Designing a minibinder for the LeuA allosteric domain

The exposed face of a beta sheet poses a mixed chemical problem: a binder must cover greasy side chains while finding partners for the backbone groups and charges it shields from water. Here the sheet belongs to a 2-isopropylmalate synthase LeuA allosteric (dimerisation) domain-containing protein from the Terrabacteria group.

Target sequence: MSARLKLEDVHCTVDGLVTVARVRLSHRGRSASGTASARTTEGIWRHVVAEAALSAVREIIDGNLDVTLDAVAEVGSGRHPIIVVTMAMGRGRNEVFLSGTASLQGDRVAAVAKAVLHGLNRWVEPFLAIAASSSSVGPRPSGPLPRIRSN

The starting minibinder, 86 residues long: SLSIEELVKKAEEKQAEIRKVAVKKIKEGADAFEIAEFLLEKADEIESIFPEEENEDLFQEMNFDFVSSVIEEALNYQKYIKLKNQ

This is the structural model for those sequences.
């Protein structure tokens, strides 16, 4: 069975003021969600979805991954376009760059989240073993997101 | 017709050749997204090695891993160069 995180759900809502995303992940029966929001600007939804995915990863591994989003870009428009996500991971006083990619064919919102997971999978495996053995419930959500009733 | 294992090996050999060219471009100062575009153009050549549509998922997985690996090399090389020149 795969030791990798599974993407269960991705939602992104965009209005004139606020872009909001939620990502839900699972691993071996455990589930966790991450959320992010930002003031709506052109194209920000990609960054917001990627931030929600990072938040979900931190939730499911119980917290200690020092990774920040660097960039999210679409590459190869017109043929087989892909999402490229770049991230910076802290290692003590040093920083290393990570990258993940996914196909943009189909669900574009999910593609951004998949690219984040693609870049992080090998780095989160040790944390997943620790989280599973502790039998922890995921961290309590503290996001500002509206709940069920608005959609 | 080649087996799946033989196709993967042929694709990996082609990727290794392409990586040598990409590394040269990185050292000449190409940014990560210029590298990504180059790799995507070369992906079409590698895709032709897999004539069966049933192999499309395998090709895409190999391609995504390859592209991400080379982009990481580009970004970390540029960081290394900046630190070395401080």
């Amino acid at each position: 069975m795969s030791a990798r995180l599974k993407l269960e759900d991705v939602h992104c809502t965009v209005d004139g003021l606020v872009t909001v995303a939620r990502v839900r992940l699972s691993h071996r029966g455990r589930s966790a969600s991450g959320t992010a929001s930002a003031r709506t600007t052109e194209g920000i939804w990609r960054h917001v979805v990627a931030e929600a995915a990072l938040s979900a990863v931190r939730e499911i591994i119980d917290g200690n991954l020092d990774v920040t989003l660097d960039a999210v870009a679409e590459v190869g428009s017109g043929r087989h376009p892909i999402i490229v996500v770049t991230m910076a991971m802290g290692r003590g006083r040093n920083e290393v760059f990570l990258s993940g990619t996914a196909s943009l064919q189909g669900d574009r919102v999910a593609a951004v989240a998949k690219a984040v997971l693609h870049g992080l999978n090998r780095w989160v495996e040790p944390f997943l073993a620790i989280a599973a053995s502790s039998s922890s419930v995921g961290p309590r959500p503290s996001g500002p997101l509206p709940r069920i009733r608005s959609n | 017709s080649l087996s799946i294992e033989e196709l993967v090996k042929k694709a990996e050999e082609k990727q290794a050749e392409i990586r040598k060219v990409a590394v040269k471009k990185i050292k000449e100062g190409a940014d990560a997204f210029e590298i990504a575009e180059f790799l995507l153009e070369k992906a079409d050549e590698i895709e032709s090695i897999f004539p069966e549509e049933e192999n499309e998922d395998l090709f895409q997985e190999m391609n995504f891993d390859f592209v991400s690996s080379v982009i990481e090399e580009a970004l970390n090389y540029q960081k290394y160069i900046k630190l070395k020149n401080q």

Every structure and binding outcome here is computed, and none is measured. The binder meets the target with its second and third helices. Each candidate makes several changes to the incumbent, the best design so far.

Q: Binder F33 rests on target A73 and V84, while S68 and N76 hydrogen-bond to target T101 and F97 respectively. Weaker or stronger in prediction: the binder with F33V/S68T/N76D?

A: Much weaker, as modelled, so the incumbent stays. V33 and D76 only graze the target, and T68 reaches target G100 and H118 but loses the bonds to T101. Lost hydrophobic cover and lost hydrogen bonds may both contribute.

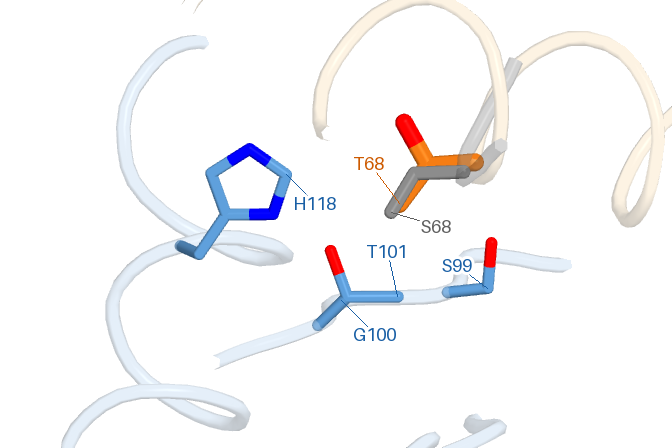
S68T is shown with the old side chain in gray, the new in orange, and target S99, G100, T101 and H118 in blue. Dashes in these pictures mark polar contacts in a single prediction; the text goes by what most predictions agree on, which may be fewer bonds.

Q: Binder L40 touches target V75 and I82, S68 bonds to target T101, and E72 forms a salt bridge with target R122. Does L40A/S68A/E72R strengthen predicted binding?

A: No, predicted binding gets weaker. A40 keeps only target V75, A68 meets target G100 with no hydroxyl to offer, and R72 puts a positive charge near target R122. Repulsion probably adds to the cost of the missing contacts.

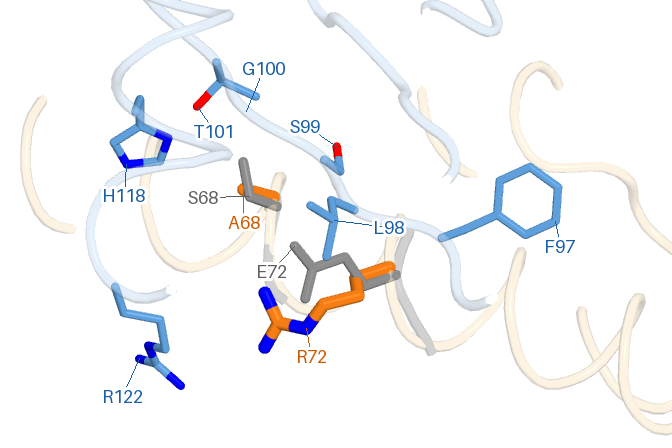
S68A and E72R appear with target S99, G100, T101 and R122.

Q: Binder A36 touches target V75, while E37 and N76 bond to the target backbone at G76 and F97. Compared with the incumbent, does A36S/E37A/N76L improve predicted binding?

A: No, predicted binding declines. S36 keeps its contact, but the side chains of A37 and L76 cannot hydrogen-bond and only brush the target. Binder S68 also loses its bond to the target's T101 backbone, so weaker polar anchoring is a plausible cause.

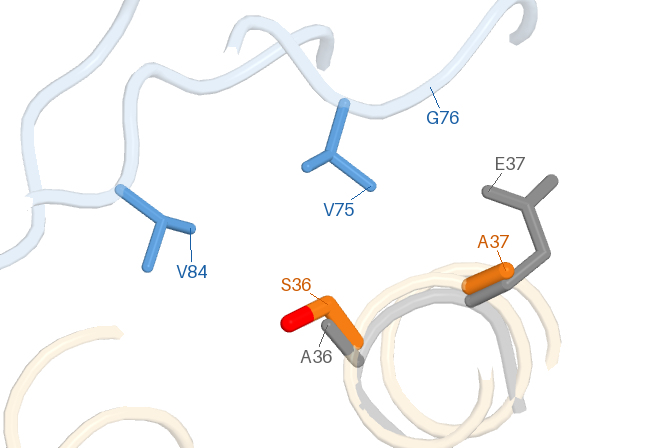
A36S and E37A appear with target V75, G76 and V84.

Q: Binder F33 covers target A73 and V84, E37 bonds to target G76, and S68 to target T101. Weaker or stronger in prediction: F33I/E37G/S68M?

A: Much weaker, as computed. No reliable bound arrangement emerges, so contacts cannot explain the result. Methionine may be too long for the serine's place, and glycine tends to destabilise helices.

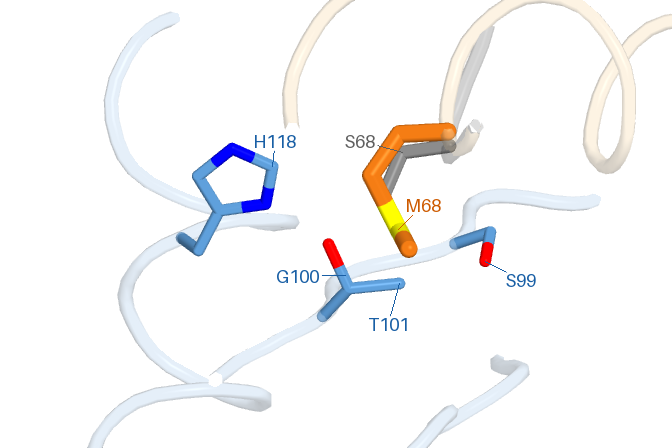
S68M is laid onto the earlier design's pose, with target S99, G100, T101 and H118.

Q: Binder L40 lies against target V75 and I82, I71 against target V84 and S99, and N63 has no lasting partner. Does L40Y/N63M/I71V strengthen predicted binding?

A: Yes, predicted binding strengthens, and this candidate becomes the incumbent. Y40 spreads over target G76, R79, H80 and I82 and hydrogen-bonds to the H80 backbone. M63 makes no steady contact, V71 keeps target S99, and binder F33 gains target T86. Engaging the loop around H80 may help, though no change is tested alone.

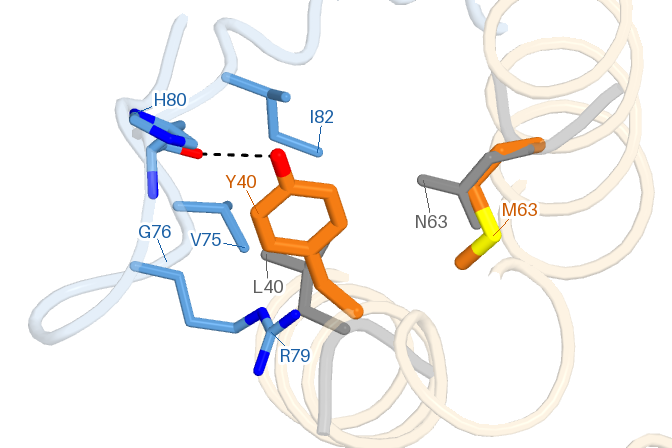
L40Y and N63M appear with target G76, R79, H80 and I82.

Q: Binder E37 contacts target V75 and G76, V67 grazes target V84 and T101, and V71 touches target S99. Against the new incumbent, does E37K/V67A/V71L improve predicted binding?

A: No, predicted binding declines sharply. The binder cannot be placed with confidence, leaving it unclear whether the charge reversal or the reshaped third helix is responsible.

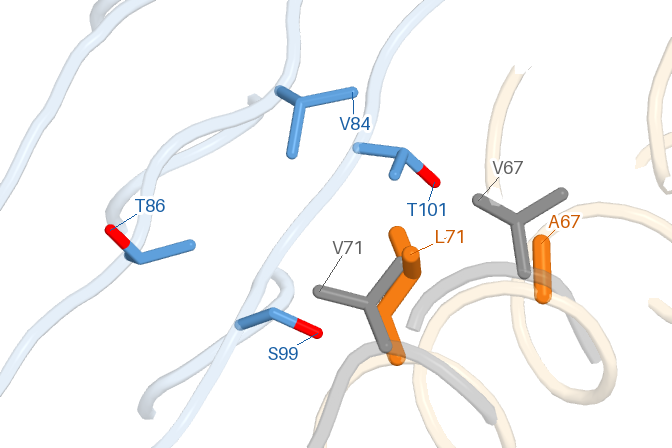
V71L and V67A appear with target V84, T86, S99 and T101.

Q: Binder F33 covers target A71, A73, V84 and T86, E37 bonds to target G76, and D44 pairs with target R79. Weaker or stronger in prediction: F33Y/E37D/D44E?

A: Much weaker, as modelled. Y33 bonds to target T86 but packs only against A73, the shorter D37 loses its backbone bond, and E44 keeps the salt bridge. A hydroxyl may be unwelcome on this largely nonpolar patch, even with a partner.

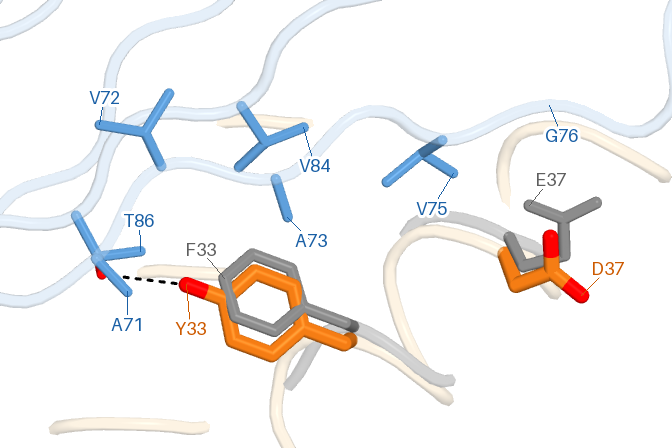
F33Y and E37D appear with target A71, A73, G76, V84 and T86.

Q: Binder D44 and E72 pair with target R79 and R122 respectively, and L75 rests on target T86 and F97. Does D44E/E72K/L75F strengthen predicted binding?

A: No, predicted binding gets far weaker, with no trustworthy pose to inspect. Lysine could be repelled by target R122, and phenylalanine could crowd the leucine's place, but both ideas are conjecture.

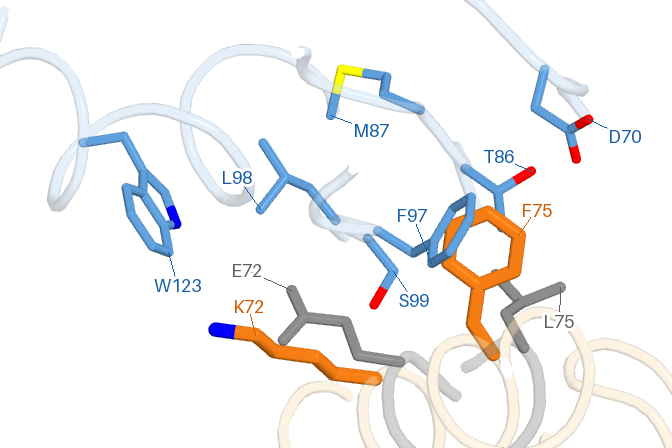
L75F and E72K appear with target T86, F97, L98 and S99.

Q: Binder F64 spans target I82, T101, A102 and S103, N76 bonds to target F97, and E41 has no steady partner. Compared with the incumbent, does E41F/F64V/N76D improve predicted binding?

A: No, predicted binding falls steeply. V64 touches only target T101 and H118, neither F41 nor D76 holds a contact, and binder Y40 loses its backbone bond. Valine probably covers too little surface, and aspartate lacks asparagine's hydrogen-bond donor.

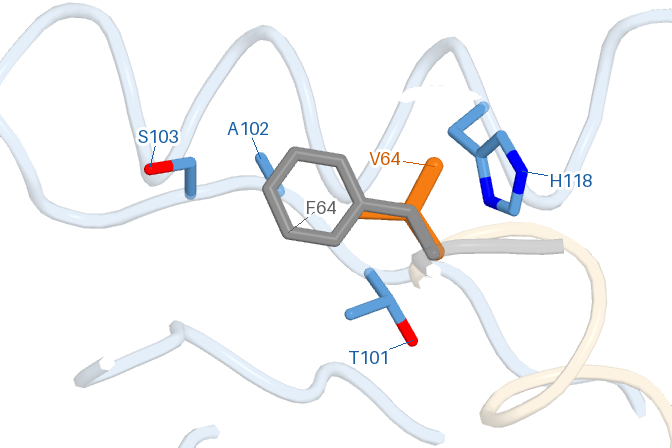
F64V is shown with the old binder laid onto the new pose, beside target T101, A102, S103 and H118.

Q: Binder Y40 bonds to target H80, S68 to target S99, T101 and H118, and E72 pairs with target R122. Weaker or stronger in prediction: Y40L/S68T/E72Q?

A: Much weaker, as computed. L40 returns to target V75 and I82 without the loop bond. T68 keeps several bonds but loses the target's T101 backbone, and Q72 holds the target's S99 backbone without the salt bridge. Similar side chains seem unable to supply the exact geometry and charge.

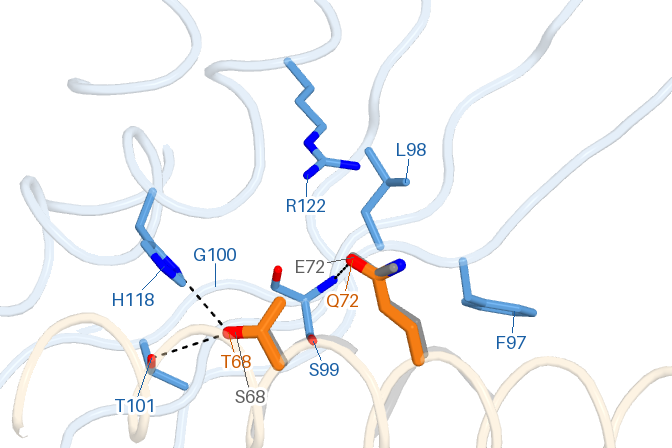
S68T and E72Q appear with target S99, T101, H118 and R122.

Q: Binder E37, Y40 and N76 bond to the target backbone at G76, H80 and F97 respectively, and Y40 also lies across the loop. Does E37S/Y40S/N76E strengthen predicted binding?

A: Yes, predicted binding strengthens, and these changes are carried forward. S37 hardly touches the target, but S40 and E76 keep their backbone bonds. Binder A43 now meets target H80, and binder D44 and E47 hydrogen-bond to it. The small serine may let the helix settle against this histidine, although the gain belongs to the set.

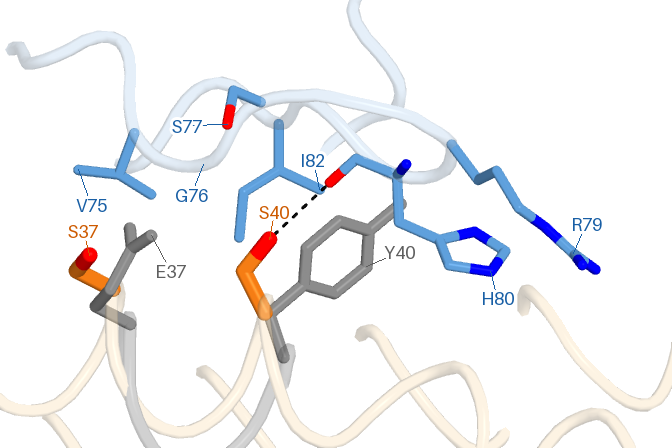
Y40S and E37S appear with target V75, G76, R79, H80 and I82.

Q: Binder S40 bonds to target H80, S68 to target S99 and T101, and M62 has no lasting contact. Against this incumbent, does S40Y/M62L/S68A improve predicted binding?

A: No, predicted binding declines greatly. Y40 touches target H80 and I82 without the hydrogen bond, A68 merely rests on target S99, and L62 finds no partner. Losing both serines' bonds is the likely cost.

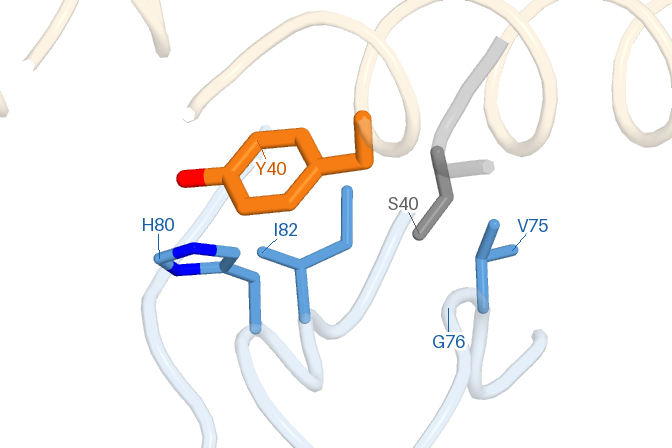
S40Y appears with target V75, G76, H80 and I82.

Q: Binder F64 covers target T101, A102, S103 and H118, while S40 and S68 bond to the target's loop and strand. Weaker or stronger in prediction: S40Y/F64L/S68A?

A: Weaker, as modelled. L64 lies against target I82, T101 and A102, and its backbone bonds to T101. Both serines' bonds vanish, however, and binder A43, D44 and F59 lose target H80, which suggests that tyrosine disturbs the fit at the loop.

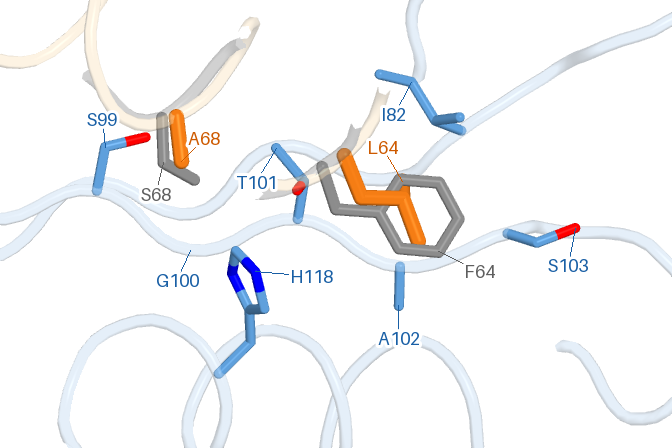
F64L and S68A appear with target I82, S99, T101, A102 and S103.

Q: Binder Q60 skims target S103, S40 bonds to target H80, and S68 to target S99 and T101. Does S40Y/Q60E/S68A strengthen predicted binding?

A: No, predicted binding gets weaker. E60 has no steady partner, and A68 makes no hydrogen bonds. Y40 does bond to the target's H80 backbone, but binder A43, D44 and F59 lose that histidine. The backbone bond alone is apparently not enough.

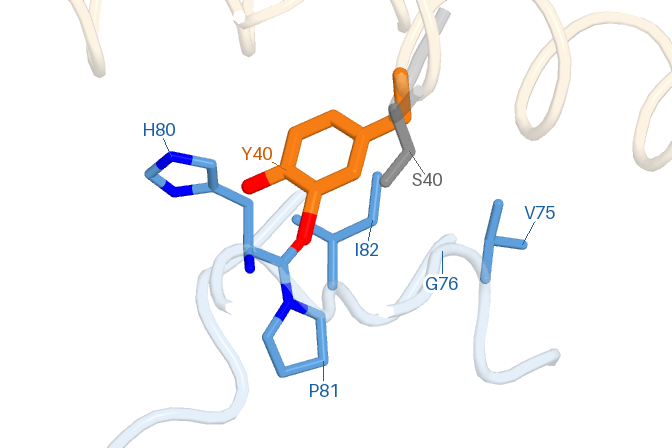
S40Y appears with target G76, H80, P81 and I82.

Q: Binder S37 brushes target V75 and G76, S40 holds target H80, and S68 holds target S99 and T101. Compared with the incumbent, does S37A/S40Y/S68A improve predicted binding?

A: No, predicted binding drops sharply. A37 scarcely reaches the target, Y40 and A68 pack without hydrogen bonds, and binder A43, D44 and E47 lose target H80. Every candidate carrying S40Y/S68A falls behind, which implicates the pair without separating its members.

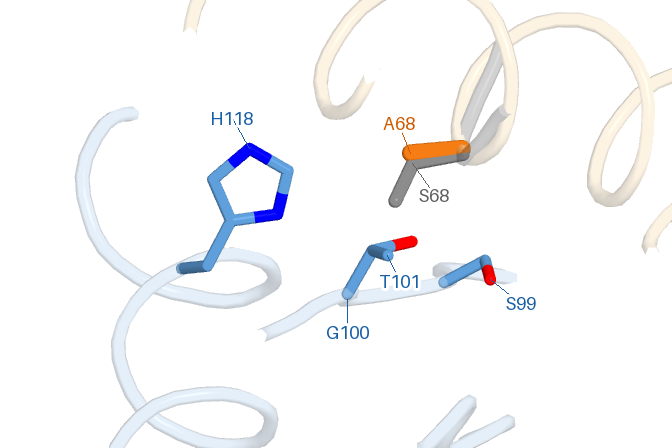
S68A appears with target S99, G100, T101 and H118.

Q: Binder S37 grazes target V75 and G76, D44 engages target R79 and H80, and K79 contacts target E95 and F97. Weaker or stronger in prediction: S37L/D44N/K79R?

A: Neither: predicted binding is about the same, and the incumbent stays. L37 rests on target V75, and the binder's new arginine keeps the lysine's contacts. N44 retains target H80 but not the salt bridge, and binder S40 loses its backbone bond. Added packing may offset these losses.

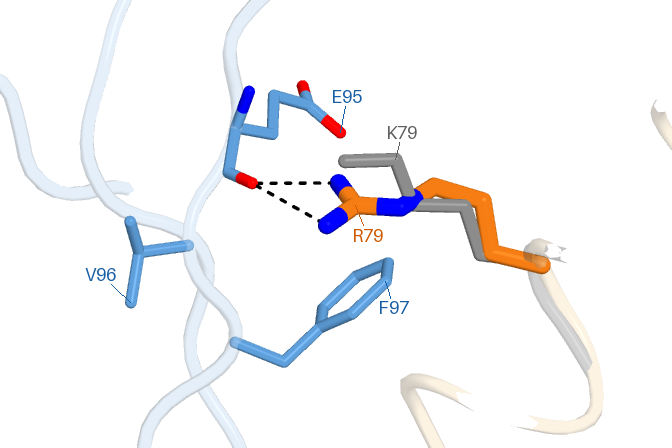
Binder change K79R appears with target E95, V96 and F97.

Q: Binder F33 covers target A71, A73, V84 and T86, V71 touches target S99, and E72 bonds to target S99 and R122. Does F33L/V71F/E72M strengthen predicted binding?

A: No, predicted binding gets weaker. The binder shifts, with F71 on target A73, V75 and V84, and L33 out of steady contact. M72 lies along target F97, L98 and S99 without polar bonds. The new ring may partly replace the old, but apparently cannot make up for the lost bonds.

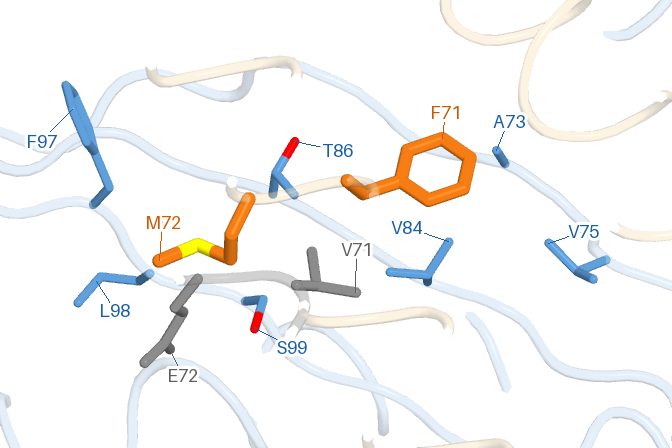
E72M and V71F appear with target A73, V75, V84, F97, L98 and S99.

The best design carries E37S/L40S/N63M/I71V/N76E and is predicted to bind far better than the start.

Final sequence: SLSIEELVKKAEEKQAEIRKVAVKKIKEGADAFEIASFLSEKADEIESIFPEEENEDLFQEMMFDFVSSVVEEALEYQKYIKLKNQ

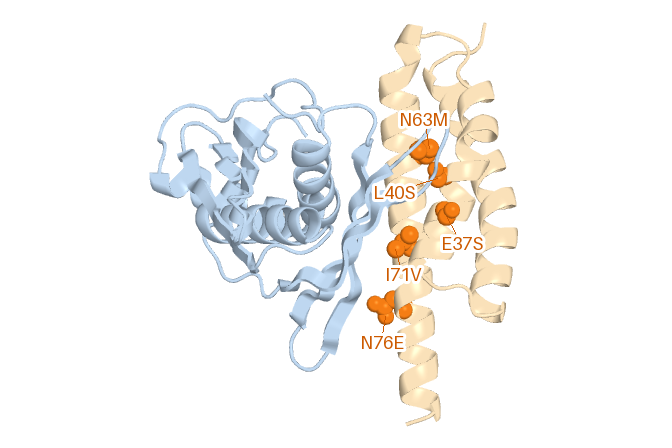
The final complex shows the target in pale blue, the binder in pale orange, and side chains that differ from the start as orange spheres.

Because changes always come in groups, each positional preference is an inference. On the sheet, the predictions favor phenylalanine at binder position 33, over target A71, A73, V84 and T86, and at 64, over target T101 to S103. Binder A36, V67, V71 and L75 add nonpolar cover. Along the strand from target E95 to T101, they favor partners for the backbone: serine at binder 68, glutamate at 72, which also pairs with target R122, glutamate or asparagine at 76, and lysine or arginine at 79.

At the loop, the predictions favor a hydroxyl at binder 40, with serine accompanying the best fit, and polar residues at 44 and 47 around target R79 and H80. Position 37 is more tolerant. They argue against positive or neutral replacements for binder E72, any tested replacement for S68 or F33, smaller side chains at 64, and aspartate or leucine at 76.